The starting design is a nanobody (VHH) modelled against a GAF domain-containing protein from Gammaproteobacteria. All structures and effects on binding described here come from structure prediction, not from laboratory tests. Residues are numbered sequentially along each chain, without an antibody numbering scheme.

Target sequence: MSFDITPSSTISGDSSAELATLLKQAEAVLSSETDYIANAANLSSLIFNAVEDLNWVGFYFLREDELVLGPFQGQLACTRINLGEGVCGKAFKGSESLLVNDVLNFDGHIACDAASRSEIVVPFYTQHYSGVLDVDSPEKDRFTPELLSFFEGVVSLYLQRL

Starting design: EVQLQASGGGLVQAGGSLRLSCAASGSSFTLALAAWYRQSPGKERELVAKSFRKITNYADSVKGRFTISNDAAKNTVDLQMNSLKPEDTAVYYCNAPSPYSPSFSPGGGNVWGQGTQVTVSS

Modelled complex:
Amino acid sequence: MSFDITPSSTISGDSSAELATLLKQAEAVLSSETDYIANAANLSSLIFNAVEDLNWVGFYFLREDELVLGPFQGQLACTRINLGEGVCGKAFKGSESLLVNDVLNFDGHIACDAASRSEIVVPFYTQHYSGVLDVDSPEKDRFTPELLSFFEGVVSLYLQRL
Amino acid sequence: EVQLQASGGGLVQAGGSLRLSCAASGSSFTLALAAWYRQSPGKERELVAKSFRKITNYADSVKGRFTISNDAAKNTVDLQMNSLKPEDTAVYYCNAPSPYSPSFSPGGGNVWGQGTQVTVSS
């Protein structure tokens, strides 16, 4: 089954209308698929290509007691992250999303990609699948509470398909 | 409809123990990430403990005295409270993210149970 994507323009994420439109595009991408790897891969690609000034978008999944690299867009990444370590490990262990304006000021940051300066991590927890969505930018202060809410919405859509 | 029901509260003397239980009911809702909060009169609700499988977090004031545990087979989350102090007196609430919410978001939807009163006499 082919997927038609409306003509895209990249967005900064400053407009709630643009974020609402992108969220509908995410919903459409997920509408005919339930495989958690396939959907994570397509969501990573959608976000990476639609949102300006990102250098990494991807998922990590909990395997036993650590986060293990899943589908992503961007440069090579750490394959395993200990719970409680780095932005991803701290978000997961703390059970809350993190918005980090400058990763150089984040205690315990793991520099998997030296180009990253700001980061959002959205953890998720279900009976069968758990992990994080991780979004990085090479710009300091790139993310806003509105963008955090948007990424939480994307993960919510992802969970609805599992 | 998803509902959470907290139970097990009561009156206990300082130094005693209580075990609270939170059960989820409704459709296919499963407690994966869950928490206990408490609220003393005139104060805001505060986190007591939260858990996902073996991963637990506790407020500093209860570490070593309280233990949170999940039972997936019963779809419950329990709070074992030992060495209770008068300052533990509060209404205790259980909480979980709404279906399809990723986690405990400040602005996100959460499902709250009705509270159960714990009173610790000196």

All three CDRs reach the target. In CDR1, T30 and A32 rest against target loop residues Q127 and T126, while L33 lies on target S95 and Y125. In CDR2, K50 and R53 hydrogen-bond to the target backbone at G94 and Q127, F52 sits against target F92, Y125 and S130, and I55 meets target L83 and F92.

CDR3 spans a strand and a helix of the target. Its Y100 lies along helix residues L159 and Q160, with a backbone hydrogen bond to S156. P102 nestles among target V122, F124, E152 and V155 and pairs backbone to backbone with target Y125, which S103 also touches.

## Mutant 1: S98A/N110Q

S98A/N110Q ranks better than the starting design. Neither CDR3 position holds a steady contact with the target, before or after. Elsewhere in the loop, however, F104 gains a backbone-to-backbone hydrogen bond with target S95, and S105 bonds to the backbone and side chain of target S97. The mutations may act indirectly through loop shape, though their roles cannot be separated. This becomes the working design.

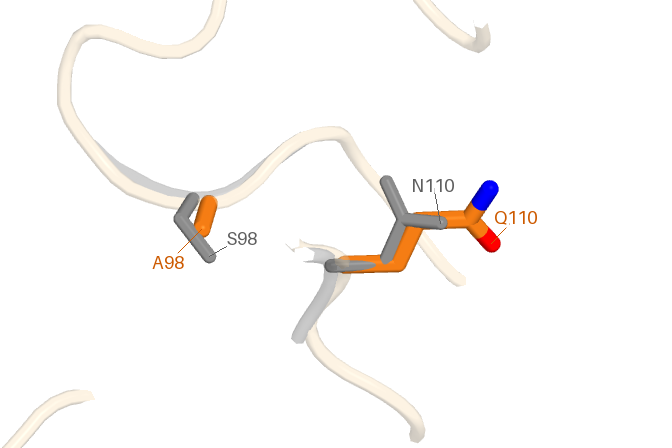
Close-up of S98A/N110Q, with no target residue near enough to draw; throughout the close-ups, old side chains are gray, new ones orange and target residues blue. Here and below, any dashes link polar atoms that lie close in one sampled model; only those that persist from model to model count as bonds in the text.

## Mutant 2: S103N

With S103N, predicted binding is stronger. In CDR3, serine touched only target Y125. Asparagine keeps that contact, reaches target S95, E96 and P123, and hydrogen-bonds to S97 and the P123 backbone. Its longer amide side chain, both donor and acceptor, probably bridges the target's loop and strand where serine falls short. The mutation is carried forward.

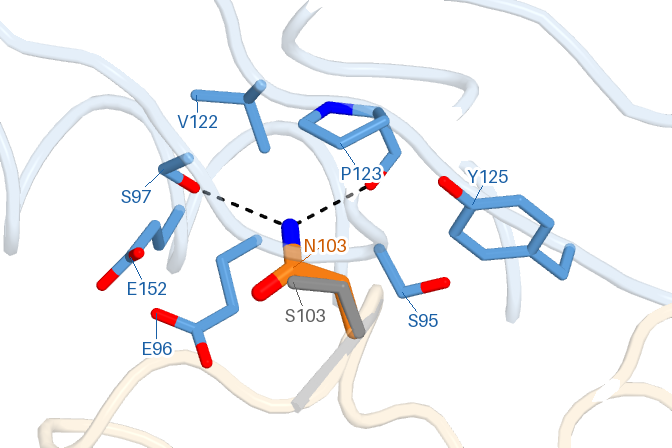
S103N with target residues including S95, E96, S97, P123 and Y125.

## Mutant 3: F29Y/A32V

F29Y/A32V leaves the ranking about the same. In CDR1, neither aromatic residue at position 29 engages the target. V32 adds target Q127 to the T126 contact that alanine made, and binder F52 picks up target L62. This extra packing brings no evident benefit, and the working design is unchanged.

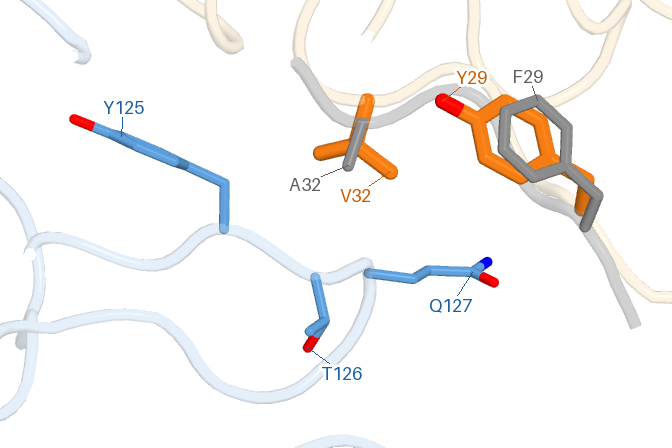
F29Y/A32V with target Y125, T126 and Q127.

## Mutant 4: L33W/R53N/F104L

L33W/R53N/F104L ranks far worse and is dropped. The model cannot place this binder reliably, so only the former contacts are informative: L33 lay on target S95 and Y125, R53 bonded to the target Q127 backbone, and F104 paired with the target S95 backbone. Tryptophan may crowd the first site, or asparagine may be too short for the second, but no single cause is isolated.

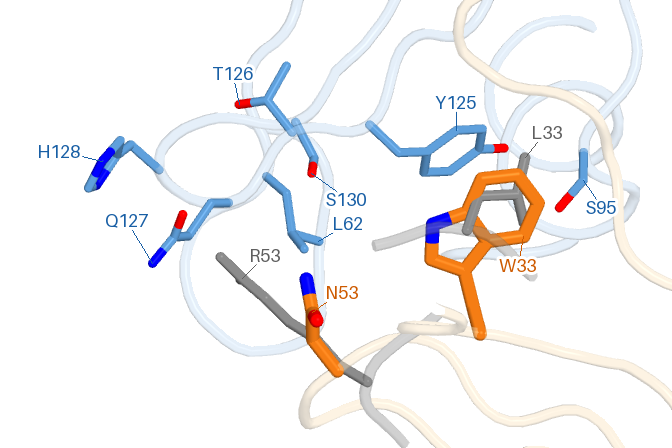
L33W and R53N with target residues including S95, Y125 and Q127.

## Mutant 5: R53W/P102V/S105R

Predicted binding is much weaker for R53W/P102V/S105R, which is also discarded. No dependable pose emerges. The mutations remove the arginine that bonded to target Q127, the proline seated against target V122, F124 and V155, and the serine hydroxyl that bonded to target S97 and E152. Lost loop rigidity or added bulk could each be responsible.

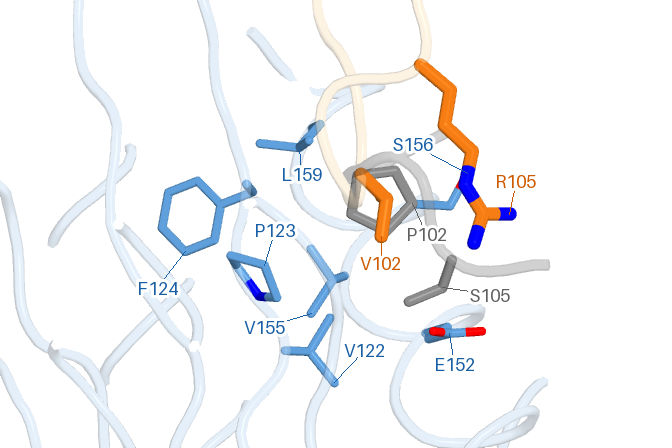
P102V and S105R with target residues including V122, F124, E152 and V155.

## Mutant 6: Y100N/F104Y/S105N

Y100N/F104Y/S105N is expected to hurt binding greatly. N100 loses tyrosine's contacts with target S156, L159 and Q160, and N105 loses serine's bonds to target S97 and E152. Y104 lies against target Y125 instead of pairing with S95, while binder N103 leaves both of those residues. Although binder F52 gains target L62, much of CDR3 appears to have come loose. The working design stays.

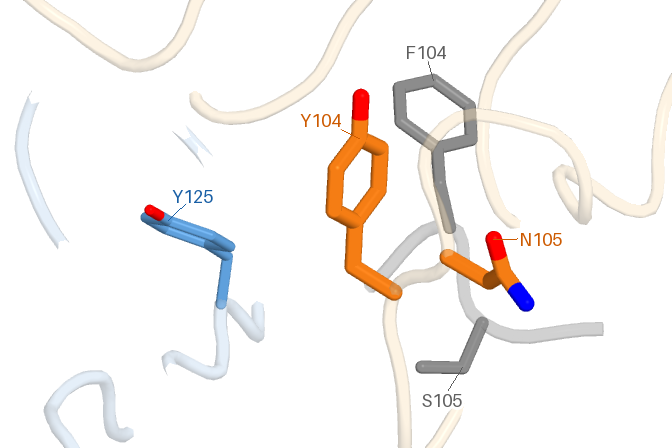
F104Y and S105N with target Y125, the old binder laid onto the new pose.

## Mutant 7: F52L/N57D/S105T

F52L/N57D/S105T ranks worse and is not kept. In CDR2, leucine retains target F92 and Y125 but trades S130 for K93, and D57 loses asparagine's marginal contact with K93. T105 preserves the hydrogen bonds to target S97 and E152. Neighbouring contacts shift, with binder I55 leaving target F92 and binder N103 leaving target Y125. Losing an aromatic ring between two target aromatics is a plausible cause, though it is not tested alone.

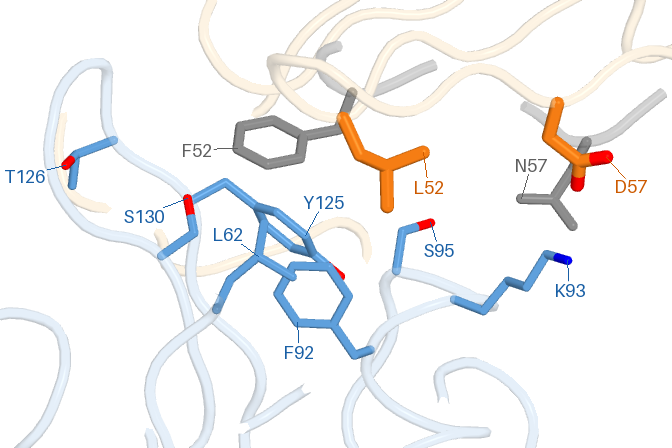
F52L and N57D with target residues including F92, K93, Y125 and S130.

## Mutant 8: Y100M

Y100M alone makes predicted binding far weaker. Tyrosine lay along target L159 and Q160 with its backbone bonded to S156, whereas the methionine variant has no reliable placement. Hydrophobic character by itself is apparently not enough at this CDR3 position, and tyrosine is retained.

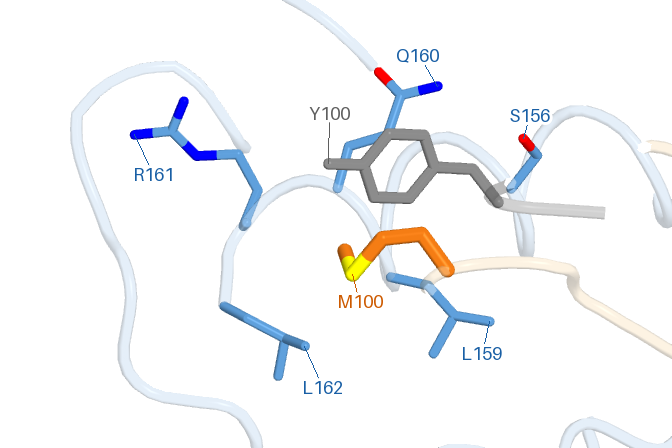
Y100M with target residues including S156, L159 and Q160.

## Mutant 9: Y100V/F104Y

The pair Y100V/F104Y ranks far below the working design and is set aside. The pose is too uncertain to show what becomes of the contacts with the target helix and S95. Valine's branching might disturb the backbone that bonded to target S156, but the added hydroxyl at binder position 104 could also contribute.

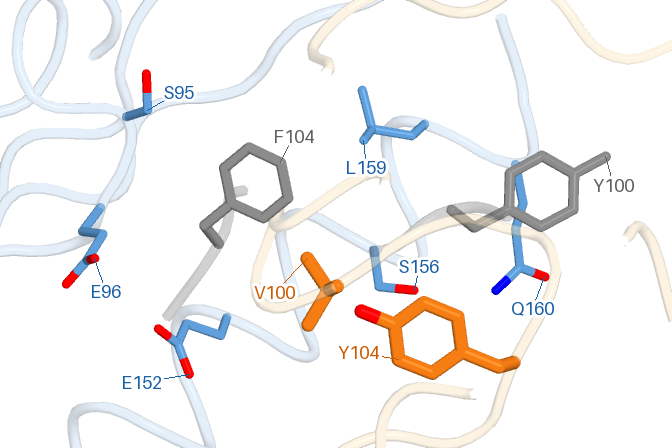
Y100V/F104Y with target residues including S95, S156, L159 and Q160, the variant laid onto the earlier design's pose.

## Mutant 10: N103Y

N103Y is expected to hurt substantially. Tyrosine covers asparagine's packing partners, still bonds to target S97 and adds a bond to E152, but it loses the bond to the P123 backbone. Its CDR3 neighbours also give way: P102 leaves target E152, F104 loses its pairing with target S95, and S105 loses the target S97 backbone. The ring probably gains its contacts by displacing the surrounding loop. Asparagine stays.

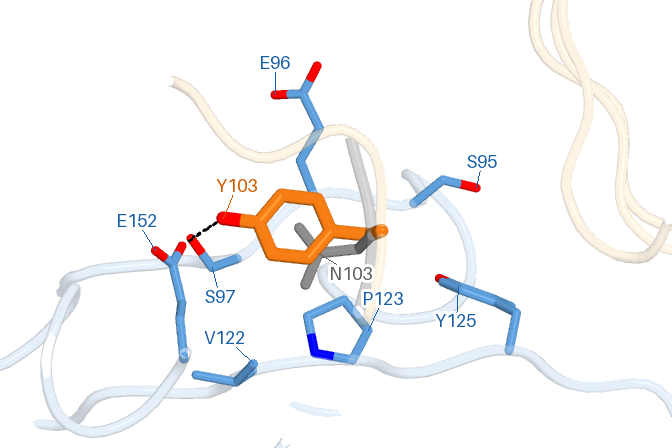
N103Y with target residues including S95, S97, P123, Y125 and E152.

## Mutant 11: S28G

S28G has no appreciable effect on predicted binding. Neither serine nor glycine at this CDR1 position makes lasting contact with the target, and any added flexibility seems unimportant. The mutation is not adopted.

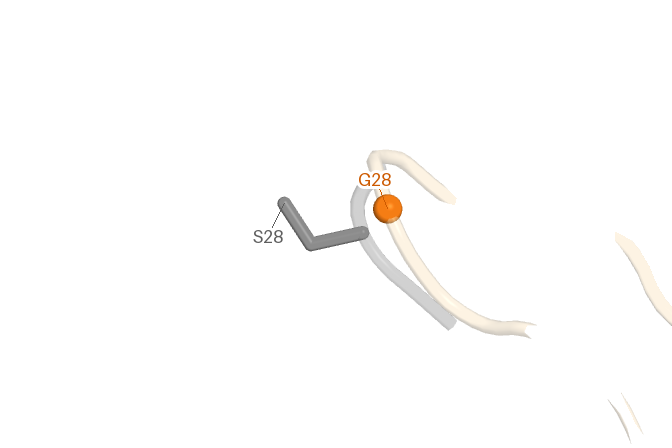
S28G, with no target residue close enough to draw.

## Mutant 12: F29Y

On its own, F29Y ranks level with the working design, which remains as it is. The CDR1 ring stays out of the interface with or without the hydroxyl. Read alongside mutant 3, this suggests that A32V is also roughly neutral.

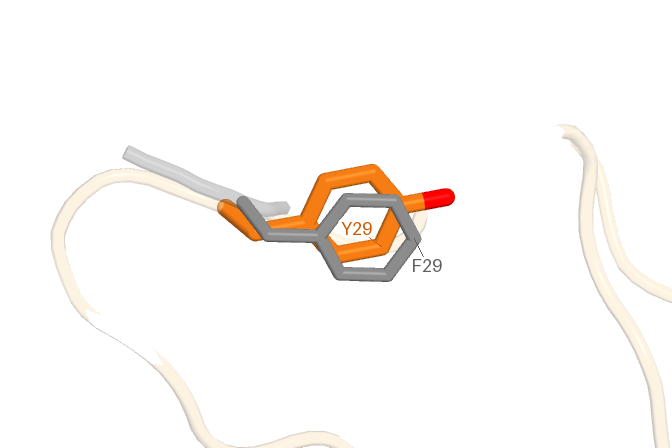
F29Y, with no target residue in drawing range.

## Mutant 13: A32V/G108V/G109P

A32V/G108V/G109P is expected to help and becomes the working design. V32 again touches target T126 and Q127. In CDR3, V108 packs against target E152 where glycine made no steady contact, while position 109 remains off the target. Binder F52 gains target L62, and contact with target S95 passes from N103 to F104. Binder P102 gives up target E152.

Since A32V seemed neutral earlier, the glycine replacements are the likelier source of the gain. They may stiffen the loop as well as add packing, but neither is tested separately.

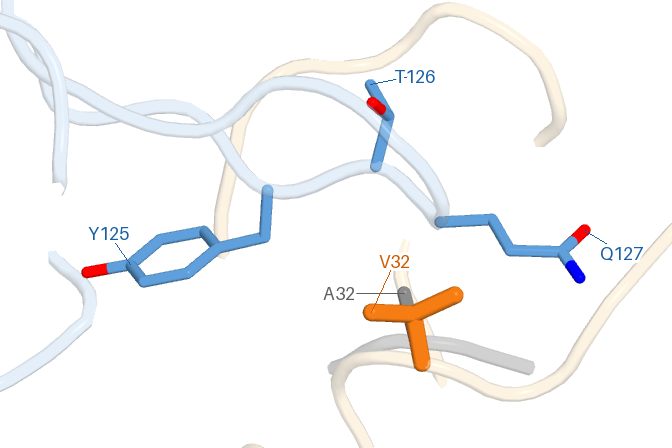
A32V with target Y125, T126 and Q127.

## Mutant 14: R53W/F104Y

For R53W/F104Y, predicted binding falls sharply. In CDR2, tryptophan gives up arginine's hydrogen bond to the target Q127 backbone and lies against target L62, E64 and D65. Y104 keeps phenylalanine's contacts with target S95. The contacts therefore point to position 53, where a positive donor may suit a site near acidic residues, although F104Y cannot be excluded. Neither mutation is kept.

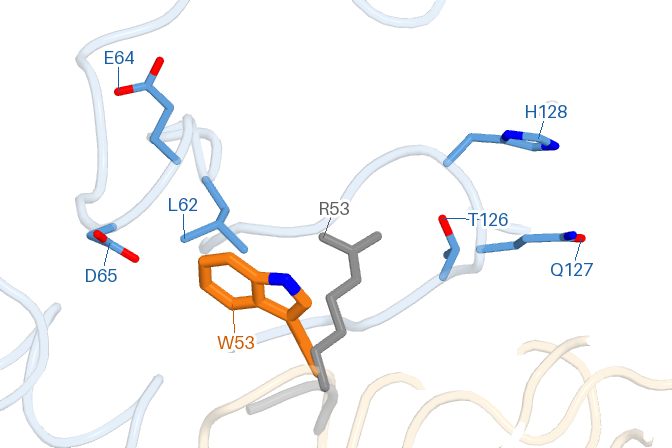
R53W with target residues including L62, E64, D65 and Q127.

## Mutant 15: P102F/N103K

P102F/N103K ranks much worse, and the working design stands. The model finds no trustworthy arrangement for the complex. Phenylalanine may be too large for proline's seat among target V122, F124 and V155, and lysine cannot reproduce the amide that linked target S97 and P123. Either could disrupt CDR3.

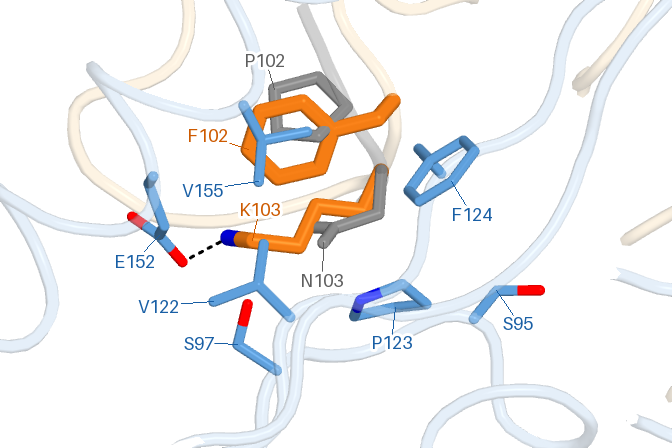
P102F/N103K with target residues including S97, V122, P123, F124 and V155.

## Mutant 16: K54Y/Y100D

Predicted binding is essentially unchanged by K54Y/Y100D, which is not carried forward. In CDR2, lysine had no steady partner, whereas Y54 bonds to the target E64 backbone and touches D65. D100 keeps tyrosine's backbone bond to target S156 and its packing with L159 and Q160. A ring is thus not indispensable at position 100, though a gain from Y54 could mask a cost. The contacts do not explain why aspartate is tolerated here when methionine was not.

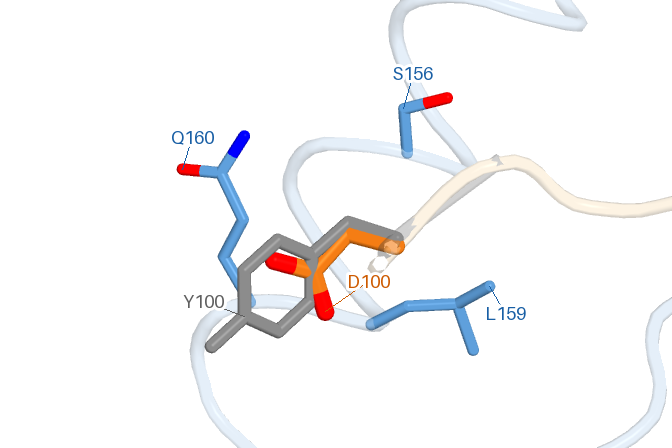
Y100D with target S156, L159 and Q160.

## Mutant 17: T30V/K54G

T30V/K54G ranks about the same as the working design and is not adopted. In CDR1, valine packs against target Q127, which threonine only grazed. Position 54 stays clear of the target, and binder I55 loses target F92. These small changes are either minor or offsetting.

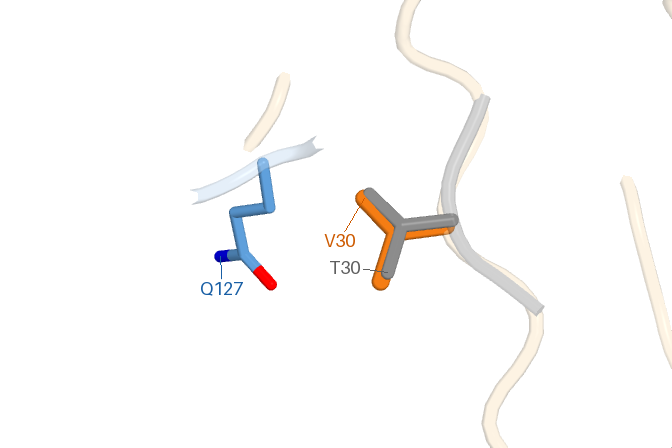
T30V with target Q127.

## The final design and what the target favors

The best design is mutant 13, which carries A32V/S98A/S103N/G108V/G109P/N110Q. It ranks far better than the starting design, and its interface is predicted with confidence.

Final design: EVQLQASGGGLVQAGGSLRLSCAASGSSFTLVLAAWYRQSPGKERELVAKSFRKITNYADSVKGRFTISNDAAKNTVDLQMNSLKPEDTAVYYCNAPAPYSPNFSPGVPQVWGQGTQVTVSS

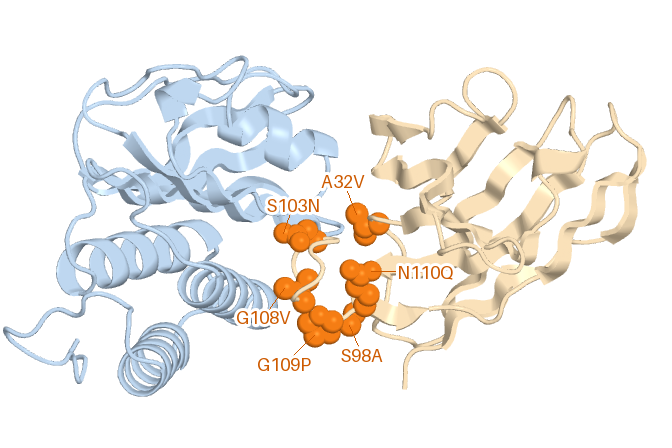
The final complex, with the target pale blue, the binder pale orange and side chains that differ from the start as orange spheres.

The predictions favor a binder whose CDR3 fits closely between the target's S95–S97 loop, V122–Y125 strand and E152–Q160 helix. The clearest preference is asparagine at binder position 103, which bonds to target S97 and P123 and outranks both serine and tyrosine. Around it, the favored loop has a compact proline at 102, phenylalanine at 104 with its backbone paired to target S95, and a small hydroxyl at 105 for target S97 and E152. Valine and proline at 108 and 109 appear preferable to glycines. Position 100 should preserve contact with the target helix, as tyrosine does and aspartate can alongside K54Y.

Outside CDR3, the predictions favor keeping L33 and F52 against target Y125, and K50 and R53 as donors to the target backbone, although K50 is never varied and the others change only in combination. Binder positions 28, 29, 30, 32 and 54 appear tolerant of the substitutions tried.

The changes to avoid are methionine at 100 and tyrosine at 103 and, less certainly, bulky residues at 33, 53, 102 or 105 and tyrosine at 104. In these models, extra contacts are of little value when they displace the hydrogen bonds that hold CDR3 on the target.